Interviewer: The target is arsenate reductase (glutaredoxin) from a Gammaproteobacteria bacterium.

Target sequence: MGINTNLELIYNPNCSKCVKTLSIIKAHGHTPLLINYLDVPLNHSFLKTLVSKLDIKLLDLFRLNEHDYKTHDLISKSENELLEFVISNPILIQRPIVIYRDKALICRPPERVLDILKNM

Starting nanobody, numbered sequentially: QVQLVESGGGLVQAGGSLRLSCAASGRTSVITAMGWFRQAPGKEREFVAAINGFNGNTYYADSVKGRFTISRDNAKNTVYLQMNSLKPEDTAVYYCAASSLFFPTPGREEDYDYWGQGTQVTVSS

Predicted starting complex, target first:
Amino acid sequence: MGINTNLELIYNPNCSKCVKTLSIIKAHGHTPLLINYLDVPLNHSFLKTLVSKLDIKLLDLFRLNEHDYKTHDLISKSENELLEFVISNPILIQRPIVIYRDKALICRPPERVLDILKNM
Amino acid sequence: QVQLVESGGGLVQAGGSLRLSCAASGRTSVITAMGWFRQAPGKEREFVAAINGFNGNTYYADSVKGRFTISRDNAKNTVYLQMNSLKPEDTAVYYCAASSLFFPTPGREEDYDYWGQGTQVTVSS
Repeated sequence: MGINTNLELIYNPNCSKCVKTLSIIKAHGHTPLLINYLDVPLNHSFLKTLVSKLDIKLLDLFRLNEHDYKTHDLISKSENELLEFVISNPILIQRPIVIYRDKALICRPPERVLDILKNM
Repeated sequence: QVQLVESGGGLVQAGGSLRLSCAASGRTSVITAMGWFRQAPGKEREFVAAINGFNGNTYYADSVKGRFTISRDNAKNTVYLQMNSLKPEDTAVYYCAASSLFFPTPGREEDYDYWGQGTQVTVSS
């Protein structure tokens, strides 16, 4: 099976859902470009593009259950304040995220990746 | 969907200049890079220039370096190709293209998802 350079995965090797998502992708014959979210130079443009591909609100990018107190603070923030907060706290970004061209999905549960793969 | 519309093509004498424009509309928030390709009659389409949407870096085919400049209007999802010192060999249909990949290779056609209809540039001797 060939490498698909149009398939990108925001990935953390220490995250079990990320590992399982990658395993599903490989089992379907693909090798995605792996993006370690800590190695990406995050900026406003990158995050806005990512949120656009996901078709979600910026606040939905966050891991809500781990940050209940901060979530209440985050609800009151402007878009620019949220963007700056994510840049300063990249660990809060939900992962894994599979990306195919102009579309992306948060793969929670990992099997959601199949929705992208079936249309490749 | 993203739609790309080129303008600015035409007939020009060798040594002259033209400026091409490409306006993107629709779901432009997913565009990560834009560029220009060209195809002369009987030849394969070839890369001309590209600009990365995140860092503004520009890339050029060797055949156009020093003569062509790609630029982007930050406010308007529009890219330009300033073509100076034109040669008859620059005669081609010029296509605007856009990528939705986070890490496209600038000259790789397969990395561009959206394409314009093309605009004719004819350079007479």

Designer: Every structure and binding effect here is a computed prediction, not a laboratory measurement.

Interviewer: Would V30I with S100A likely compromise the binder's hold on the target?

Designer: Yes, the predicted hold weakens. V30, in CDR1, rests against target K53 and D102. S100, in CDR3, hydrogen-bonds to the backbone of target R101 and D102, and through its own backbone to K53. Isoleucine adds bulk and alanine removes a hydroxyl, but the variant has no reliable pose, and I can't separate their effects.

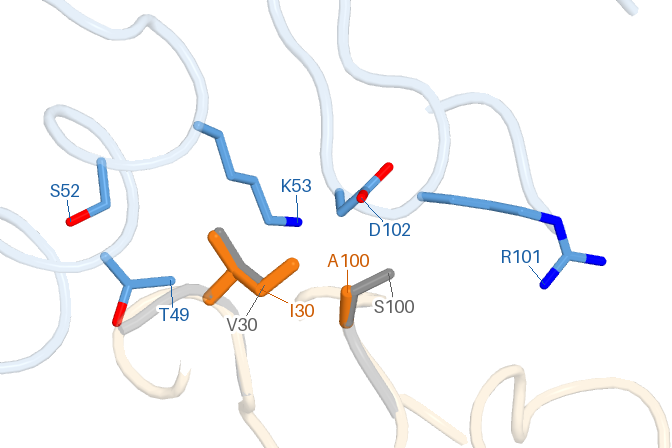
V30I and S100A overlaid on the earlier pose near target K53, R101 and D102, with old side chains gray, new ones orange and target residues blue. The close-ups each come from a single predicted structure, whose polar contacts are dashed; a bond that most other predictions lack is treated as absent in the text.

Interviewer: Should V30I alone go into affinity maturation?

Designer: No, it seems to undermine predicted binding. Valine's packing against target K53 and D102 gives way to an uncertain placement of the binder. There may be no room for the extra carbon.

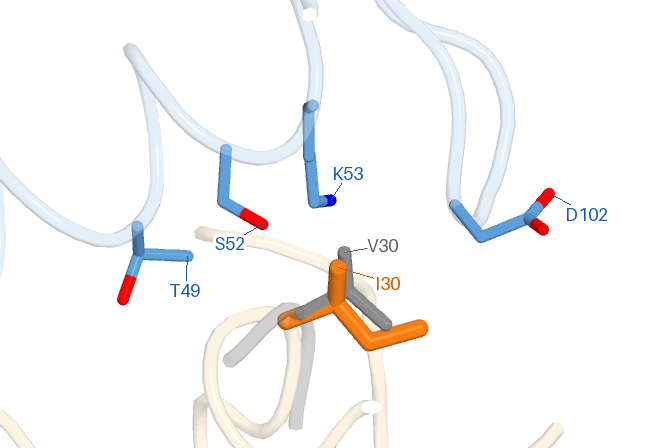
V30I near target T49, S52, K53 and D102.

Interviewer: Is S100Y favourable or unfavourable for binding?

Designer: Unfavourable in the prediction, with no dependable pose. Serine fits against target R101 and D102 while hydrogen-bonding to their backbone. Tyrosine also has a hydroxyl, but its ring probably holds that group too far out and crowds the site.

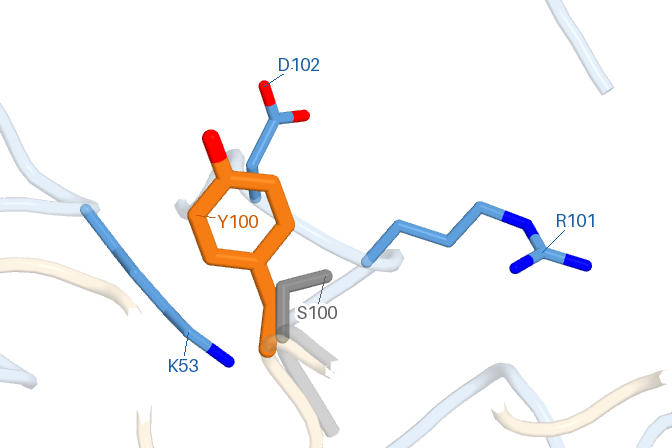
S100Y overlaid on the earlier pose, near target K53, R101 and D102.

Interviewer: Would the T32S variant bind better or worse than the reference, our best design so far?

Designer: Worse, as modelled. T32, in CDR1, only grazes target T49, yet removing its methyl leaves no convincing pose. So faint a contact doesn't explain the result.

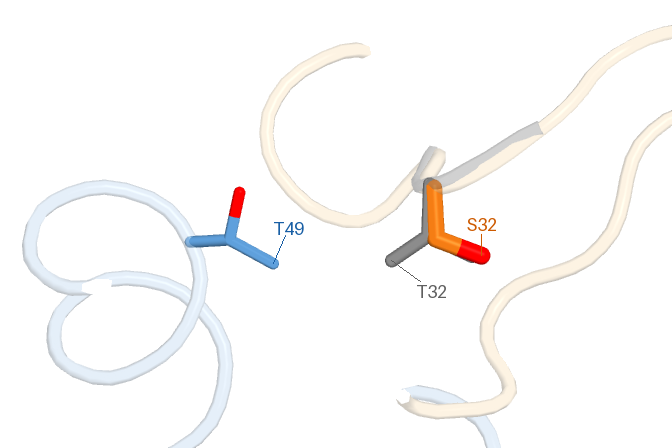
T32S overlaid on the earlier pose, near target T49.

Interviewer: Is F54N with D113E an improvement?

Designer: No, it's a predicted step backward, and the binder's position becomes unclear. F54, in CDR2, lies against S45, F46 and T49 on a target helix, and D113, in CDR3, forms a salt bridge with target R101. Glutamate keeps the charge, whereas asparagine gives up a broad hydrophobic face. I suspect F54N more, though neither is isolated.

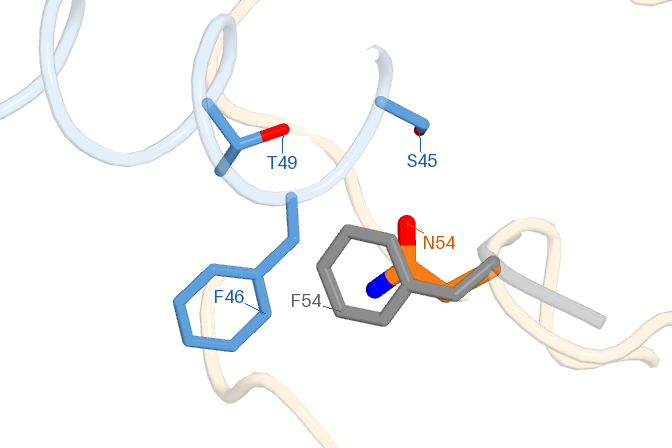
F54N overlaid on the earlier pose, near target S45, F46 and T49.

Interviewer: Is L101I with F102L, both in CDR3, bad news for binding?

Designer: No, the prediction is good news, and this becomes the reference. I101 packs against target N6 as leucine did. L102 keeps the backbone hydrogen bond to target E8 and the packing with E8, F46, K53 and I99, but loses T49 and L50. Binder Y114 also loses its hydrogen bond to target D102. A smaller hydrophobe may seat the loop more comfortably, but neither mutation can take the credit alone.

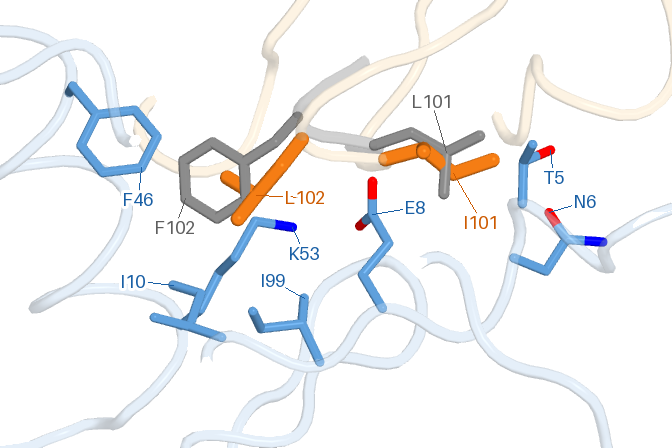
L101I and F102L near target N6, E8, F46, K53 and I99.

Interviewer: Would T32S, made on this new reference, likely compromise the hold?

Designer: Unlikely; the predicted hold tightens, so S32 is carried forward. Threonine and serine both just brush target T49 and K53, so the contacts offer no explanation. The same mutation fared worse earlier, which suggests its effect depends on the CDR3 sequence.

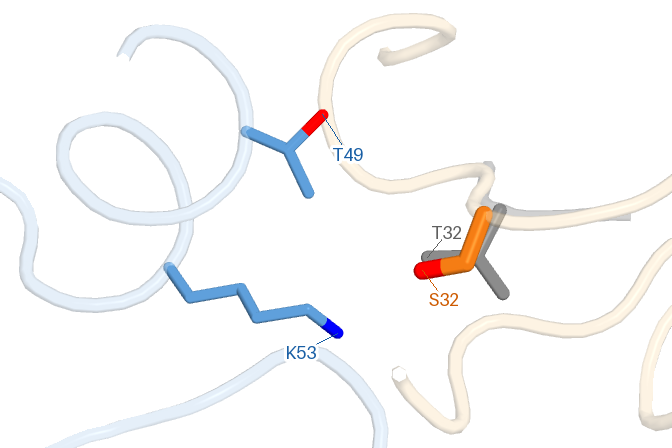
T32S near target T49 and K53.

Interviewer: Should R27D with L102F go into affinity maturation?

Designer: No, it seems to undermine predicted binding severely, leaving no trustworthy pose. R27, in CDR1, forms a salt bridge with target D102 and hydrogen-bonds to the backbone of S52 and D102. Aspartate can't donate those bonds and may repel D102. L102F restores the bulkier starting residue where leucine packs against target E8, F46 and I99. The charge reversal is a plausible culprit, but both could contribute.

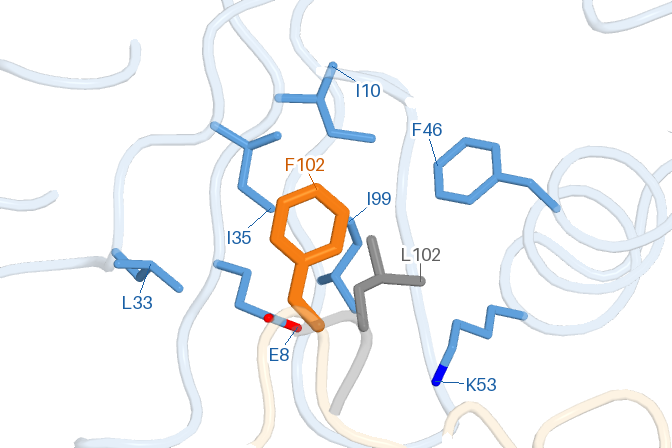
L102F overlaid on the earlier pose, near target E8, F46 and I99.

Interviewer: Is L102Q with D111E favourable or unfavourable?

Designer: Strongly unfavourable, by prediction, with no clear binding arrangement. Glutamine puts a polar amide where leucine meets hydrophobic target F46 and I99, while D111, in CDR3, hardly reaches target N6. L102Q is therefore the likelier cause, though the pairing leaves that open.

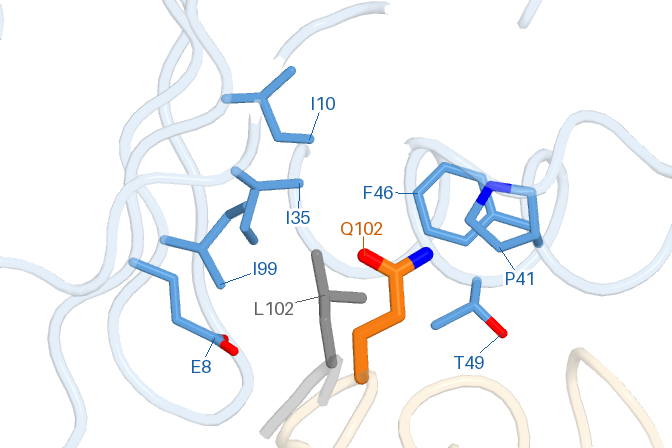
L102Q overlaid on the earlier pose, near target E8, F46 and I99.

Interviewer: Would the F54Y variant bind better or worse than the reference?

Designer: Far worse, in the model. F54 now covers target P41, S45, F46 and T49, and tyrosine yields no credible pose. Its hydroxyl may clash or be buried without a partner. A preference for a nonpolar ring would also fit the earlier variant containing F54N.

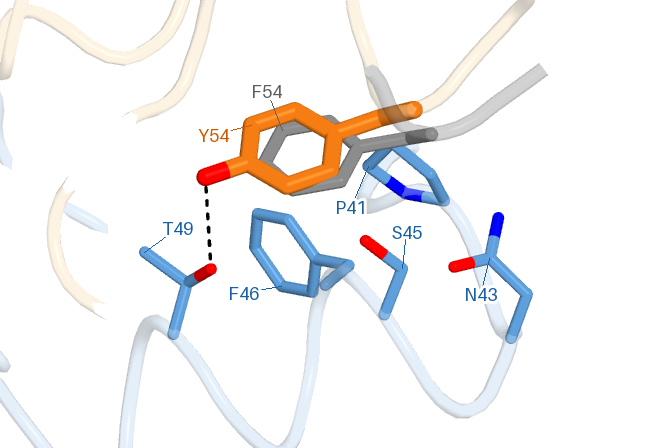
F54Y near target P41, S45, F46 and T49.

Interviewer: Is D113N an improvement?

Designer: Yes, a predicted improvement, and it becomes the reference. By now D113 only skims target R101, and asparagine lightly touches both R101 and D102. The larger changes are elsewhere: binder S100 and Y114 gain hydrogen bonds to target D102, and Y114 packs against it, while binder R27 loses its salt bridge and hydrogen bond to that residue. Removing a negative charge near D102 may let CDR3 settle closer.

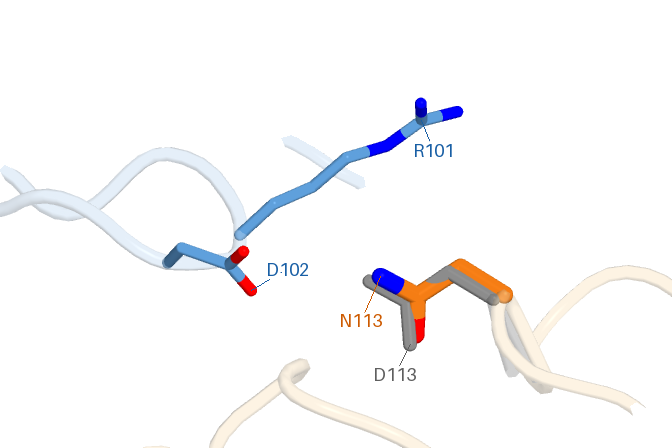
D113N near target R101 and D102.

Interviewer: Is I31K bad news for binding?

Designer: Yes, very bad news in the prediction. I31, in CDR1, makes only glancing contact with target T49, which can't explain why lysine leaves the pose unresolved. Perhaps isoleucine supports the loop's shape.

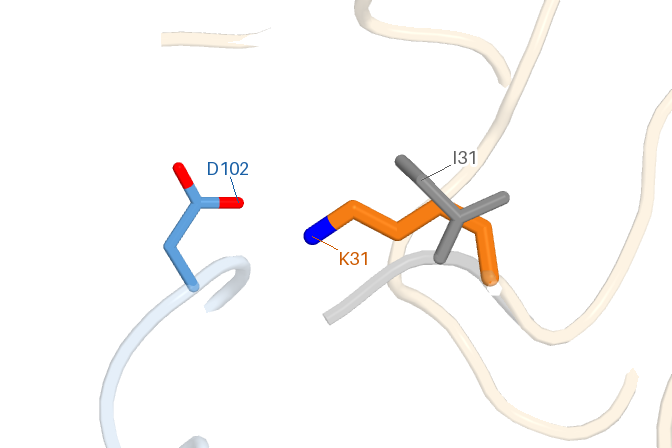
I31K overlaid on the earlier pose, with target D102 drawn.

Interviewer: Would N113Y likely compromise the hold?

Designer: Yes, the predicted hold is much weaker, without a reliable pose. Asparagine sits at the fringe of target R101 and D102. Tyrosine is neutral too, but its large ring might disturb the way binder S100 and Y114 meet D102.

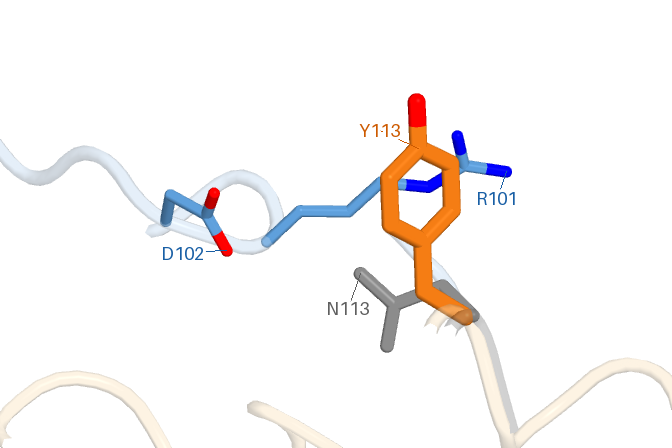
N113Y overlaid on the earlier pose, near target R101 and D102.

Interviewer: Should V30E go into affinity maturation?

Designer: No, it seems to damage predicted binding badly. V30 packs against target K53 and D102 and makes a backbone hydrogen bond to K53. Glutamate could in principle pair with that lysine, but no convincing pose emerges. As with isoleucine, size may be the problem, here compounded by a negative charge beside D102.

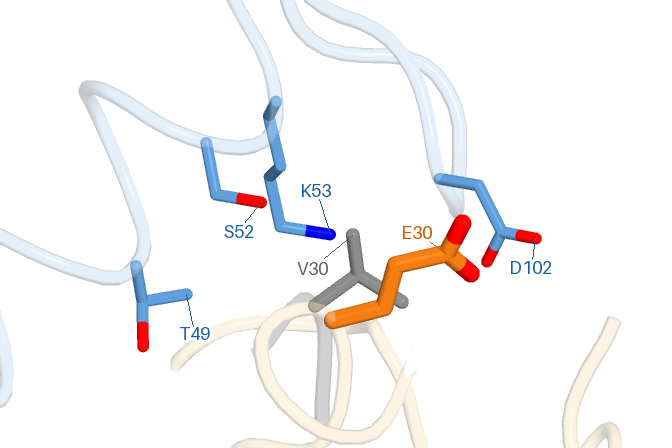
V30E overlaid on the earlier pose, near target K53 and D102.

Interviewer: Is S100P favourable or unfavourable?

Designer: Highly unfavourable, as computed, and the binder's placement is uncertain. Serine hydrogen-bonds to target D102, packs against R101 and D102, and bonds through its backbone to K53. Proline lacks both the hydroxyl and the backbone NH, and restricts the loop, so it probably can't sustain that network.

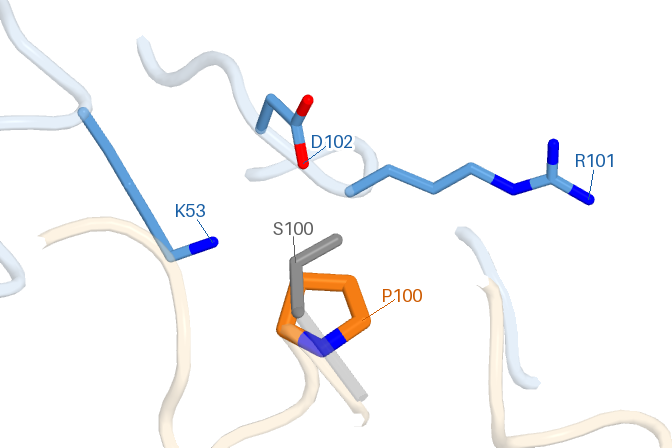
S100P overlaid on the earlier pose, near target K53, R101 and D102.

Interviewer: Which design comes out best overall?

Designer: The one carrying T32S, L101I, F102L and D113N. Its predicted binding is far better than that of the start, though the modelled interface is only moderately certain.

Final sequence: QVQLVESGGGLVQAGGSLRLSCAASGRTSVISAMGWFRQAPGKEREFVAAINGFNGNTYYADSVKGRFTISRDNAKNTVYLQMNSLKPEDTAVYYCAASSILFPTPGREEDYNYWGQGTQVTVSS

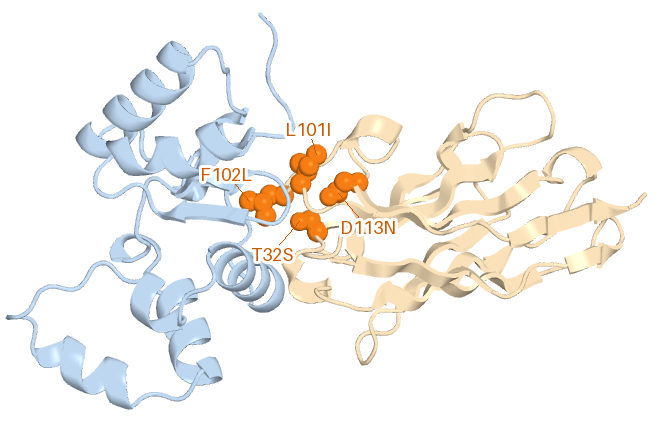
The final complex, with the target pale blue, the binder pale orange and side chains that differ from the start as orange spheres.

Interviewer: What does this target want from a binder?

Designer: The predictions favour nonpolar side chains around target F46: binder F54 over P41, S45, F46 and T49, and L102, introduced alongside I101, against F46 and I99. Binder F103 packs against target I35 and P41, and the backbones of L102 and F103 hydrogen-bond to target E8.

Around target K53 and D102, they favour a compact valine at binder position 30, serine at 100 and a small neutral amide at 113, with Y114 bonding to D102. At the edges, binder R27 and S29 bond to target S52, and binder R108 to target T5. Isoleucine is preferred over lysine at binder position 31, and serine at 32 helps only after the CDR3 changes.

They argue against extra bulk at binder positions 30, 100 and 113, proline at 100, added polarity at 54 and probably 102, and acidic side chains near target D102. Even conservative mutations can shift the outcome, so each needs judging in the design that will carry it.